Interviewer: The target is a GNAT family acetyltransferase from Echinicola, and the binder is an antibody Fv.

The target sequence is: MTDQVTIRCGAESMDVHAVHQYLSEVSYWARDIDFKKVQDSIEHSFCAGAFIGNEQVGFVRAVTDYTTFAWVSDVYILEEFSGKGIGQQMLREFLGQEWFGDLRRVMLATKDAHSLYEKFDFMPLDKPEMFMQVLSDKFTLL

The starting antibody is: VH: QVQLVQSGAEVKKPGASVKVSCKAFGYNFTTSSIHWVRQAPGQGLEWVGWITPYNGKTNYAQKFQGRVTMTRDTSISTAYMELSRLRSDDTAVYYCARKKGFGLELAIWGQGTMVTVSS VL: DIQMTQSPSSVSASVGDRVTIACRASESILVDVNWYQQRPGKAPQLLIYAASKLQSGVPSRFSGSGSGTDFTLTINSLQPEDFATYYCQQDFSTPYTFGGGTKLEIK

Where do they meet?

Designer: On a patch of helices and neighbouring loops. Every structure and outcome here comes from computational prediction rather than measurement. H: and L: mark the antibody's heavy and light chains, unprefixed residues are the target's, and numbering is sequential along each chain.

Interviewer: Start with H:F102L, in CDR-H3. The phenylalanine rests against L95, F100, V106 and F122. What does leucine do?

Designer: Predicted binding is stronger, so this mutant becomes the incumbent, the design that further mutations are built on and compared with. Leucine keeps L95 and F100 but lets go of V106 and F122. A smaller hydrophobic side chain may fit this patch more comfortably.

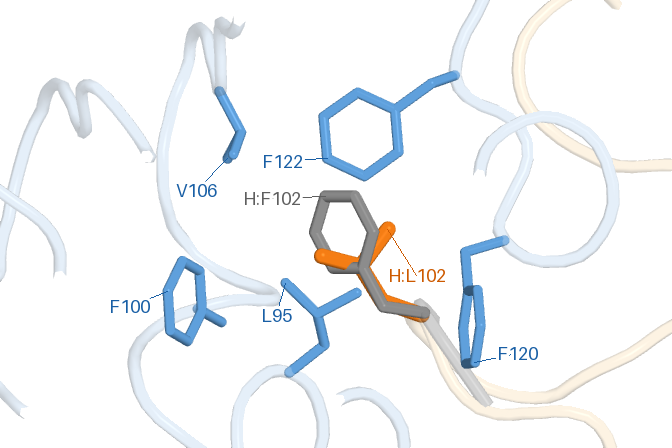
H:F102L beside L95, F100, V106 and F122, with the old side chain gray, the new one orange and target residues blue. Only one of the repeated predictions is pictured each time, with dashes for its possible hydrogen bonds; the description keeps to bonds found in a majority of the models.

Interviewer: And L:L30N, in CDR-L1, where leucine lies against G85 and I86?

Designer: That brings a predicted gain and is carried forward. Asparagine hydrogen-bonds to the backbone of K84 and G85, suggesting that this exposed backbone suits a neutral polar partner.

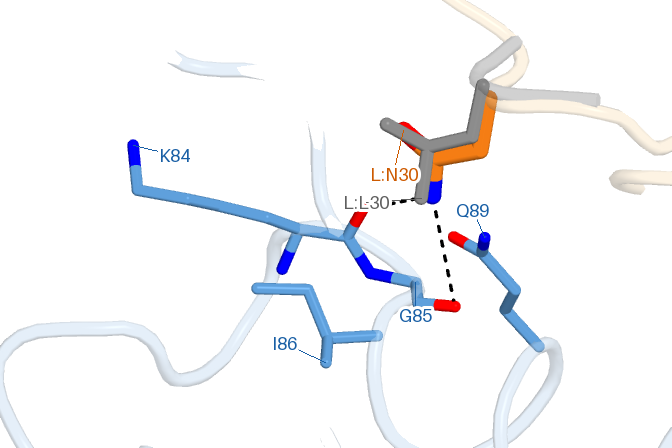
L:L30N with K84, G85, I86 and Q89.

Interviewer: In CDR-L3, L:D91 forms a salt bridge with R92 and a backbone hydrogen bond to Q88. What about L:D91Q?

Designer: It is predicted to bind far worse, so aspartate stays. Glutamine keeps the backbone bond but cannot form the salt bridge. The H:E105 bridge to R92 and the L:F92 backbone bond to Q88 also disappear, so the negative charge probably helps organize the whole neighbourhood.

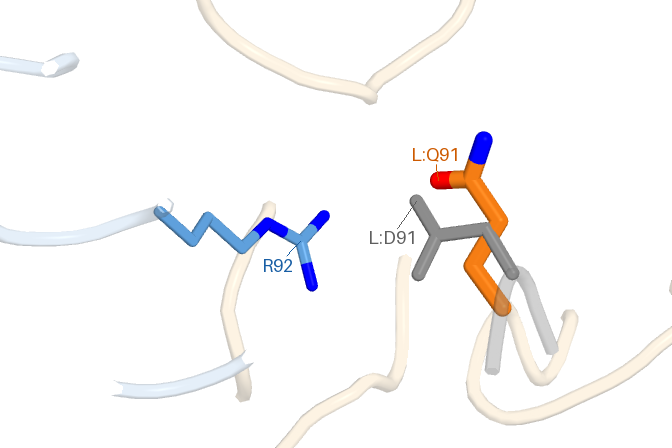
L:D91Q next to R92.

Interviewer: H:T52K+H:G101Y changes CDR-H2 and CDR-H3, at positions with no lasting target contact. How does it fare?

Designer: The modelled interaction gets stronger, and both mutations join the incumbent. H:K52 hydrogen-bonds to the backbone of E118, while H:Y101 lies against the target's G101. H:L102 gains a backbone bond to D121 and leaves L95, and H:S33 loses its backbone bond to D121. Reaching more of the target probably helps, but neither mutation can be credited alone.

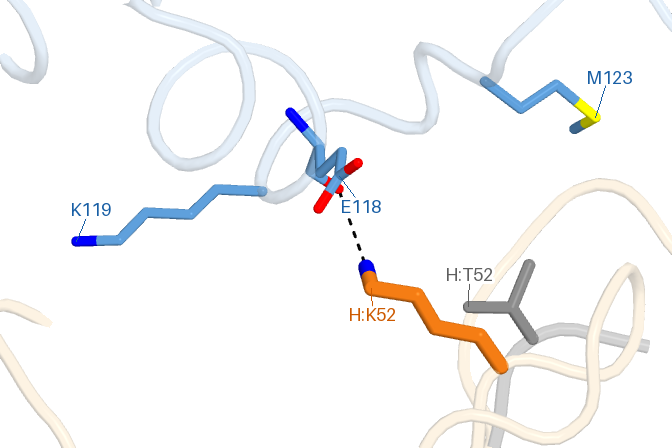
H:T52K with E118, K119 and M123.

Interviewer: What if H:Y101L replaces that tyrosine resting on G101?

Designer: Predicted binding is about the same, and the incumbent keeps tyrosine. Leucine leans on D121 instead, so an aromatic ring seems unnecessary here.

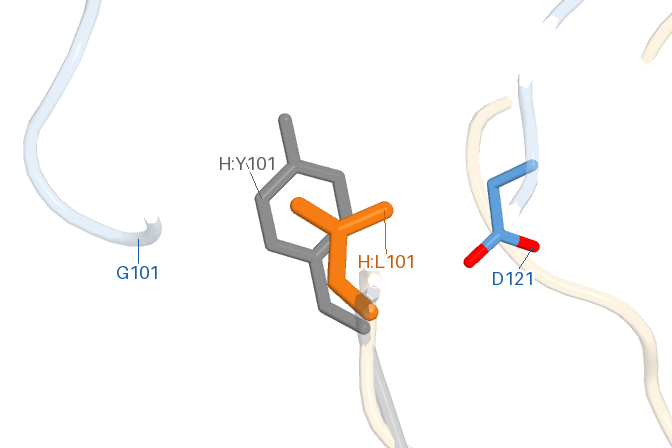
H:Y101L with the target's G101 and D121.

Interviewer: Take H:G103F+H:E105W, in CDR-H3. The glycine only brushes K119, F120 and D121, and the glutamate pairs with R92.

Designer: That is a large predicted loss, and neither is kept. Phenylalanine reaches L95 and G96, and tryptophan lies against R92 in place of the salt bridge. The L:N34 hydrogen bond to R92 and the H:L102 backbone bond to D121 vanish, although H:S33 and H:K52 gain contacts. Lost charge, added bulk or reduced loop flexibility could each be responsible.

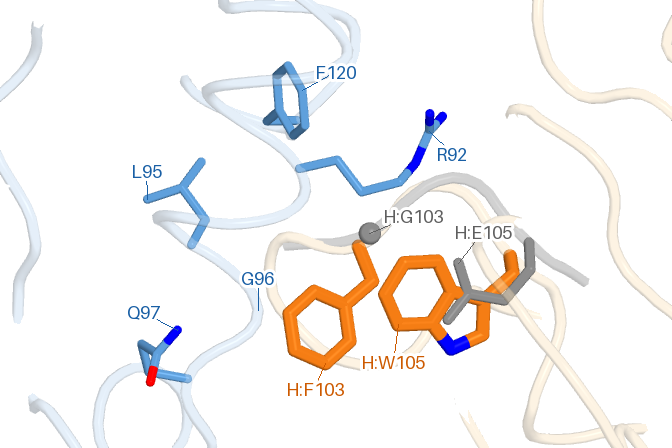
H:G103F+H:E105W with R92, L95, G96 and F120.

Interviewer: How about H:K99F+H:L102I? In the same loop, the lysine forms a salt bridge with D121, while the leucine touches F100 and bonds to D121 through its backbone.

Designer: Predicted binding is much weaker, so the incumbent stands. Phenylalanine merely grazes K119 and D121, and isoleucine shifts to L95 and V106. H:S33 regains its backbone bond to D121, but neither mutated position holds that aspartate any longer. That is a plausible cause, though the two mutations cannot be separated.

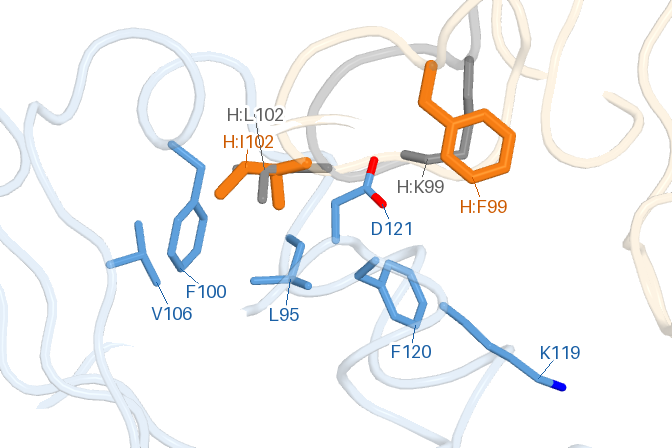
H:K99F+H:L102I with L95, F100, V106, K119 and D121.

Interviewer: H:Y54, in CDR-H2, sits against M123 and D126. What happens with H:Y54V?

Designer: It is predicted to be harmless but no real improvement, so tyrosine remains. Valine keeps M123, and framework residue L:S67 settles against Q4. The ring's reach to D126 appears dispensable.

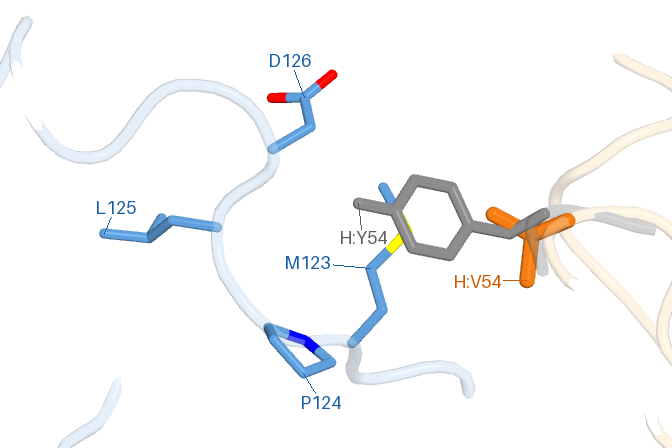
H:Y54V with M123, P124, L125 and D126.

Interviewer: And H:K100T+L:Y49F? The CDR-H3 lysine skims D121, and the framework tyrosine skims R92.

Designer: The modelled interaction is essentially unchanged, and neither is adopted. Each replacement makes the same glancing contact, so the lysine's charge and the tyrosine's hydroxyl probably contribute little.

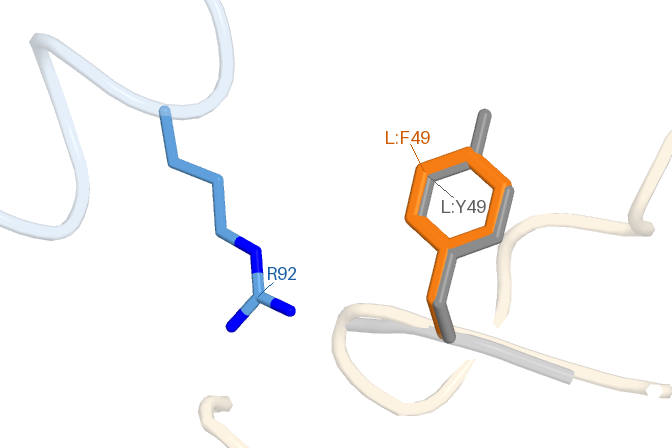
L:Y49F near R92.

Interviewer: L:N30E replaces the asparagine bonded to the backbone of K84 and G85. What is the result?

Designer: This mutant is predicted to bind worse, and asparagine stays. Glutamate loses those bonds and has only faint contact with V5, K84, G85 and Q89, while heavy-chain contacts rearrange around E118 and D121. Like the original leucine, its side chain offers no hydrogen-bond donor, which may explain why both trail asparagine.

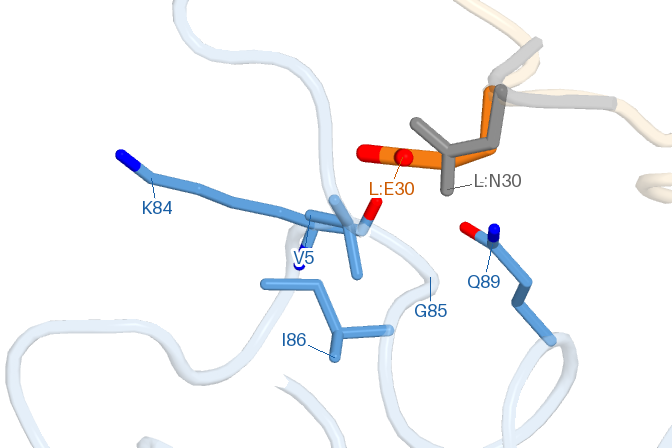
L:N30E with V5, K84, G85 and Q89.

Interviewer: Consider H:L104P+L:K53R. The CDR-H3 leucine nestles among Q88, R92, K119 and F120, and the CDR-L2 lysine forms a salt bridge with E93.

Designer: The pair is predicted to be very harmful and is dropped. Arginine preserves the bridge, proline keeps all those neighbours except Q88, and L:F92 gains a backbone bond to K119. Such modest contact changes don't explain the size of the effect. Proline may strain the loop, but it is not tested alone.

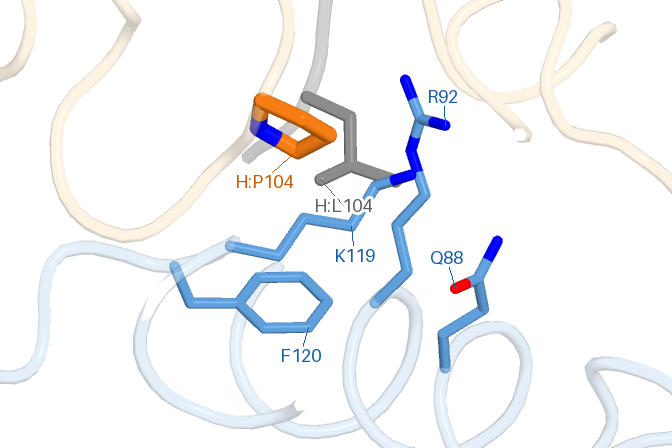
H:L104P among Q88, R92, K119 and F120.

Interviewer: What of H:K57T+L:D32L? The CDR-H2 lysine pairs with E118, and the CDR-L1 aspartate hydrogen-bonds to Q88 and pairs with R92.

Designer: The modelled interaction gets weaker, so neither goes forward. Threonine has no stable contact, and leucine rests on G85 and Q88. Among other shifts, H:K52 takes over the salt bridge to E118, H:L104 leaves Q88, and L:N30 trades its bond to K84 for one to Q89. The original charge pairs are probably missed, though their shares are unclear.

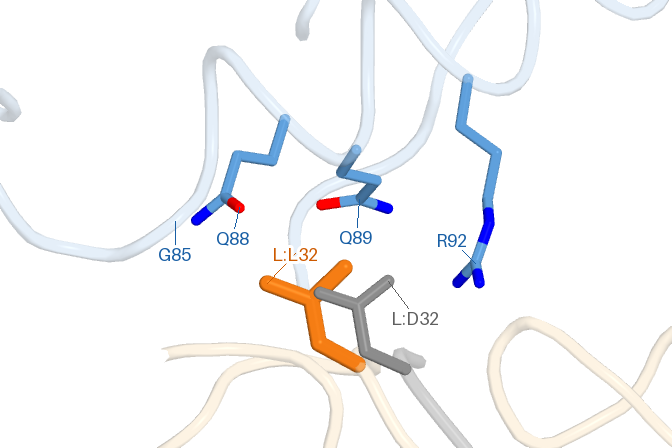
L:D32L with G85, Q88, Q89 and R92.

Interviewer: And L:D32I alone, replacing that same partner of Q88 and R92?

Designer: Predicted binding is far weaker, and aspartate is retained. Isoleucine also rests on G85 and Q88. Despite new contacts from L:N30 and L:F92, the L:N34 bond to R92 goes, and L:D91 and H:L104 both lose Q88. A hydrophobic residue here seems to disrupt a polar network. Isoleucine's branching near the backbone might explain why it fares worse than the leucine-containing pair.

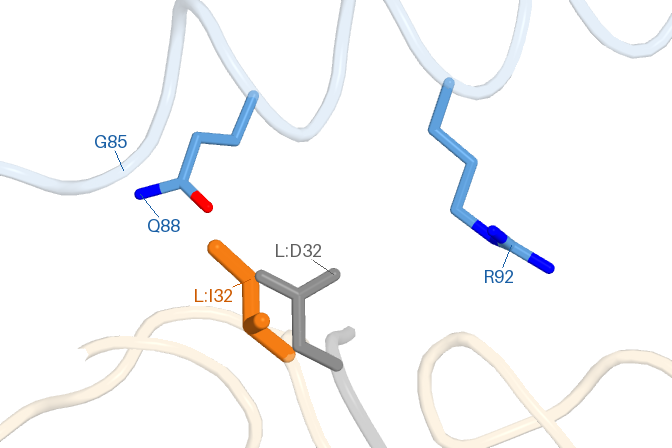
L:D32I with G85, Q88 and R92.

Interviewer: H:T31, in CDR-H1, hardly reaches D121. What does H:T31S do?

Designer: Predicted binding holds level, so threonine stays. Serine is just as peripheral, while H:K52 moves against E118. The threonine's methyl group seems unimportant.

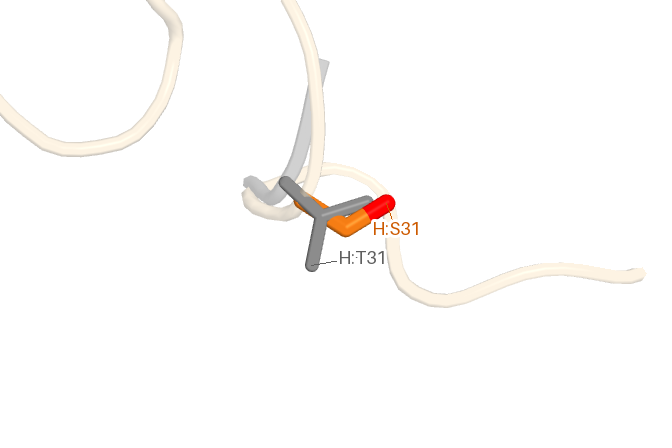
H:T31S, with no target residue near enough to draw.

Interviewer: Which design is best overall?

Designer: The one carrying H:T52K+H:G101Y+H:F102L+L:L30N. It is predicted to bind far better than the starting antibody, and its interface is modelled with confidence.

Its sequence is: VH: QVQLVQSGAEVKKPGASVKVSCKAFGYNFTTSSIHWVRQAPGQGLEWVGWIKPYNGKTNYAQKFQGRVTMTRDTSISTAYMELSRLRSDDTAVYYCARKKYLGLELAIWGQGTMVTVSS VL: DIQMTQSPSSVSASVGDRVTIACRASESINVDVNWYQQRPGKAPQLLIYAASKLQSGVPSRFSGSGSGTDFTLTINSLQPEDFATYYCQQDFSTPYTFGGGTKLEIK

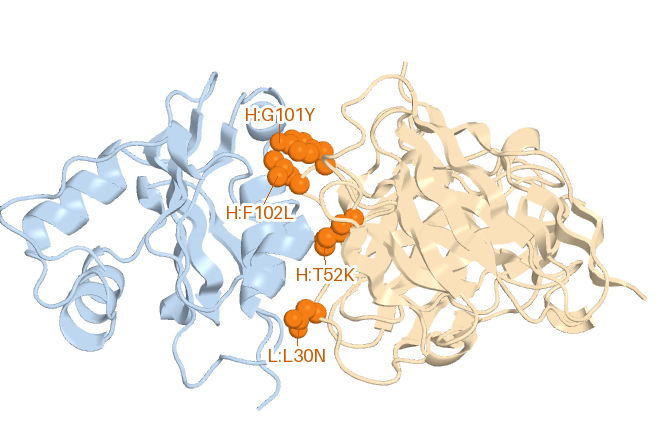
The final complex, with the target pale blue, the antibody pale orange and side chains that differ from the start as orange spheres.

Interviewer: So what does this target want from a binder?

Designer: The predictions favor an acidic, polar setting for R92 and Q88. The clearest evidence is for the aspartates L:D32 and L:D91, with H:E105 and L:N34 also engaging R92. They favor a neutral hydrogen-bond donor, L:N30, beside the backbone of K84 and G85, and leucine over phenylalanine at H:102, against F100.

With less certainty, because the evidence comes from paired mutations, they favor lysines at H:99, facing D121, and at H:52 and H:57, facing E118. The same caution applies to glycine at H:103, leucine at H:104 and a sizeable side chain at H:101, where tyrosine and leucine do about equally well. Positions H:31, H:54, H:100 and L:49 tolerate the replacements tried.

The predictions argue against neutralizing the acids around R92 or placing glutamate at L:30 and, more tentatively, against aromatic residues at H:99 or H:103 and proline at H:104.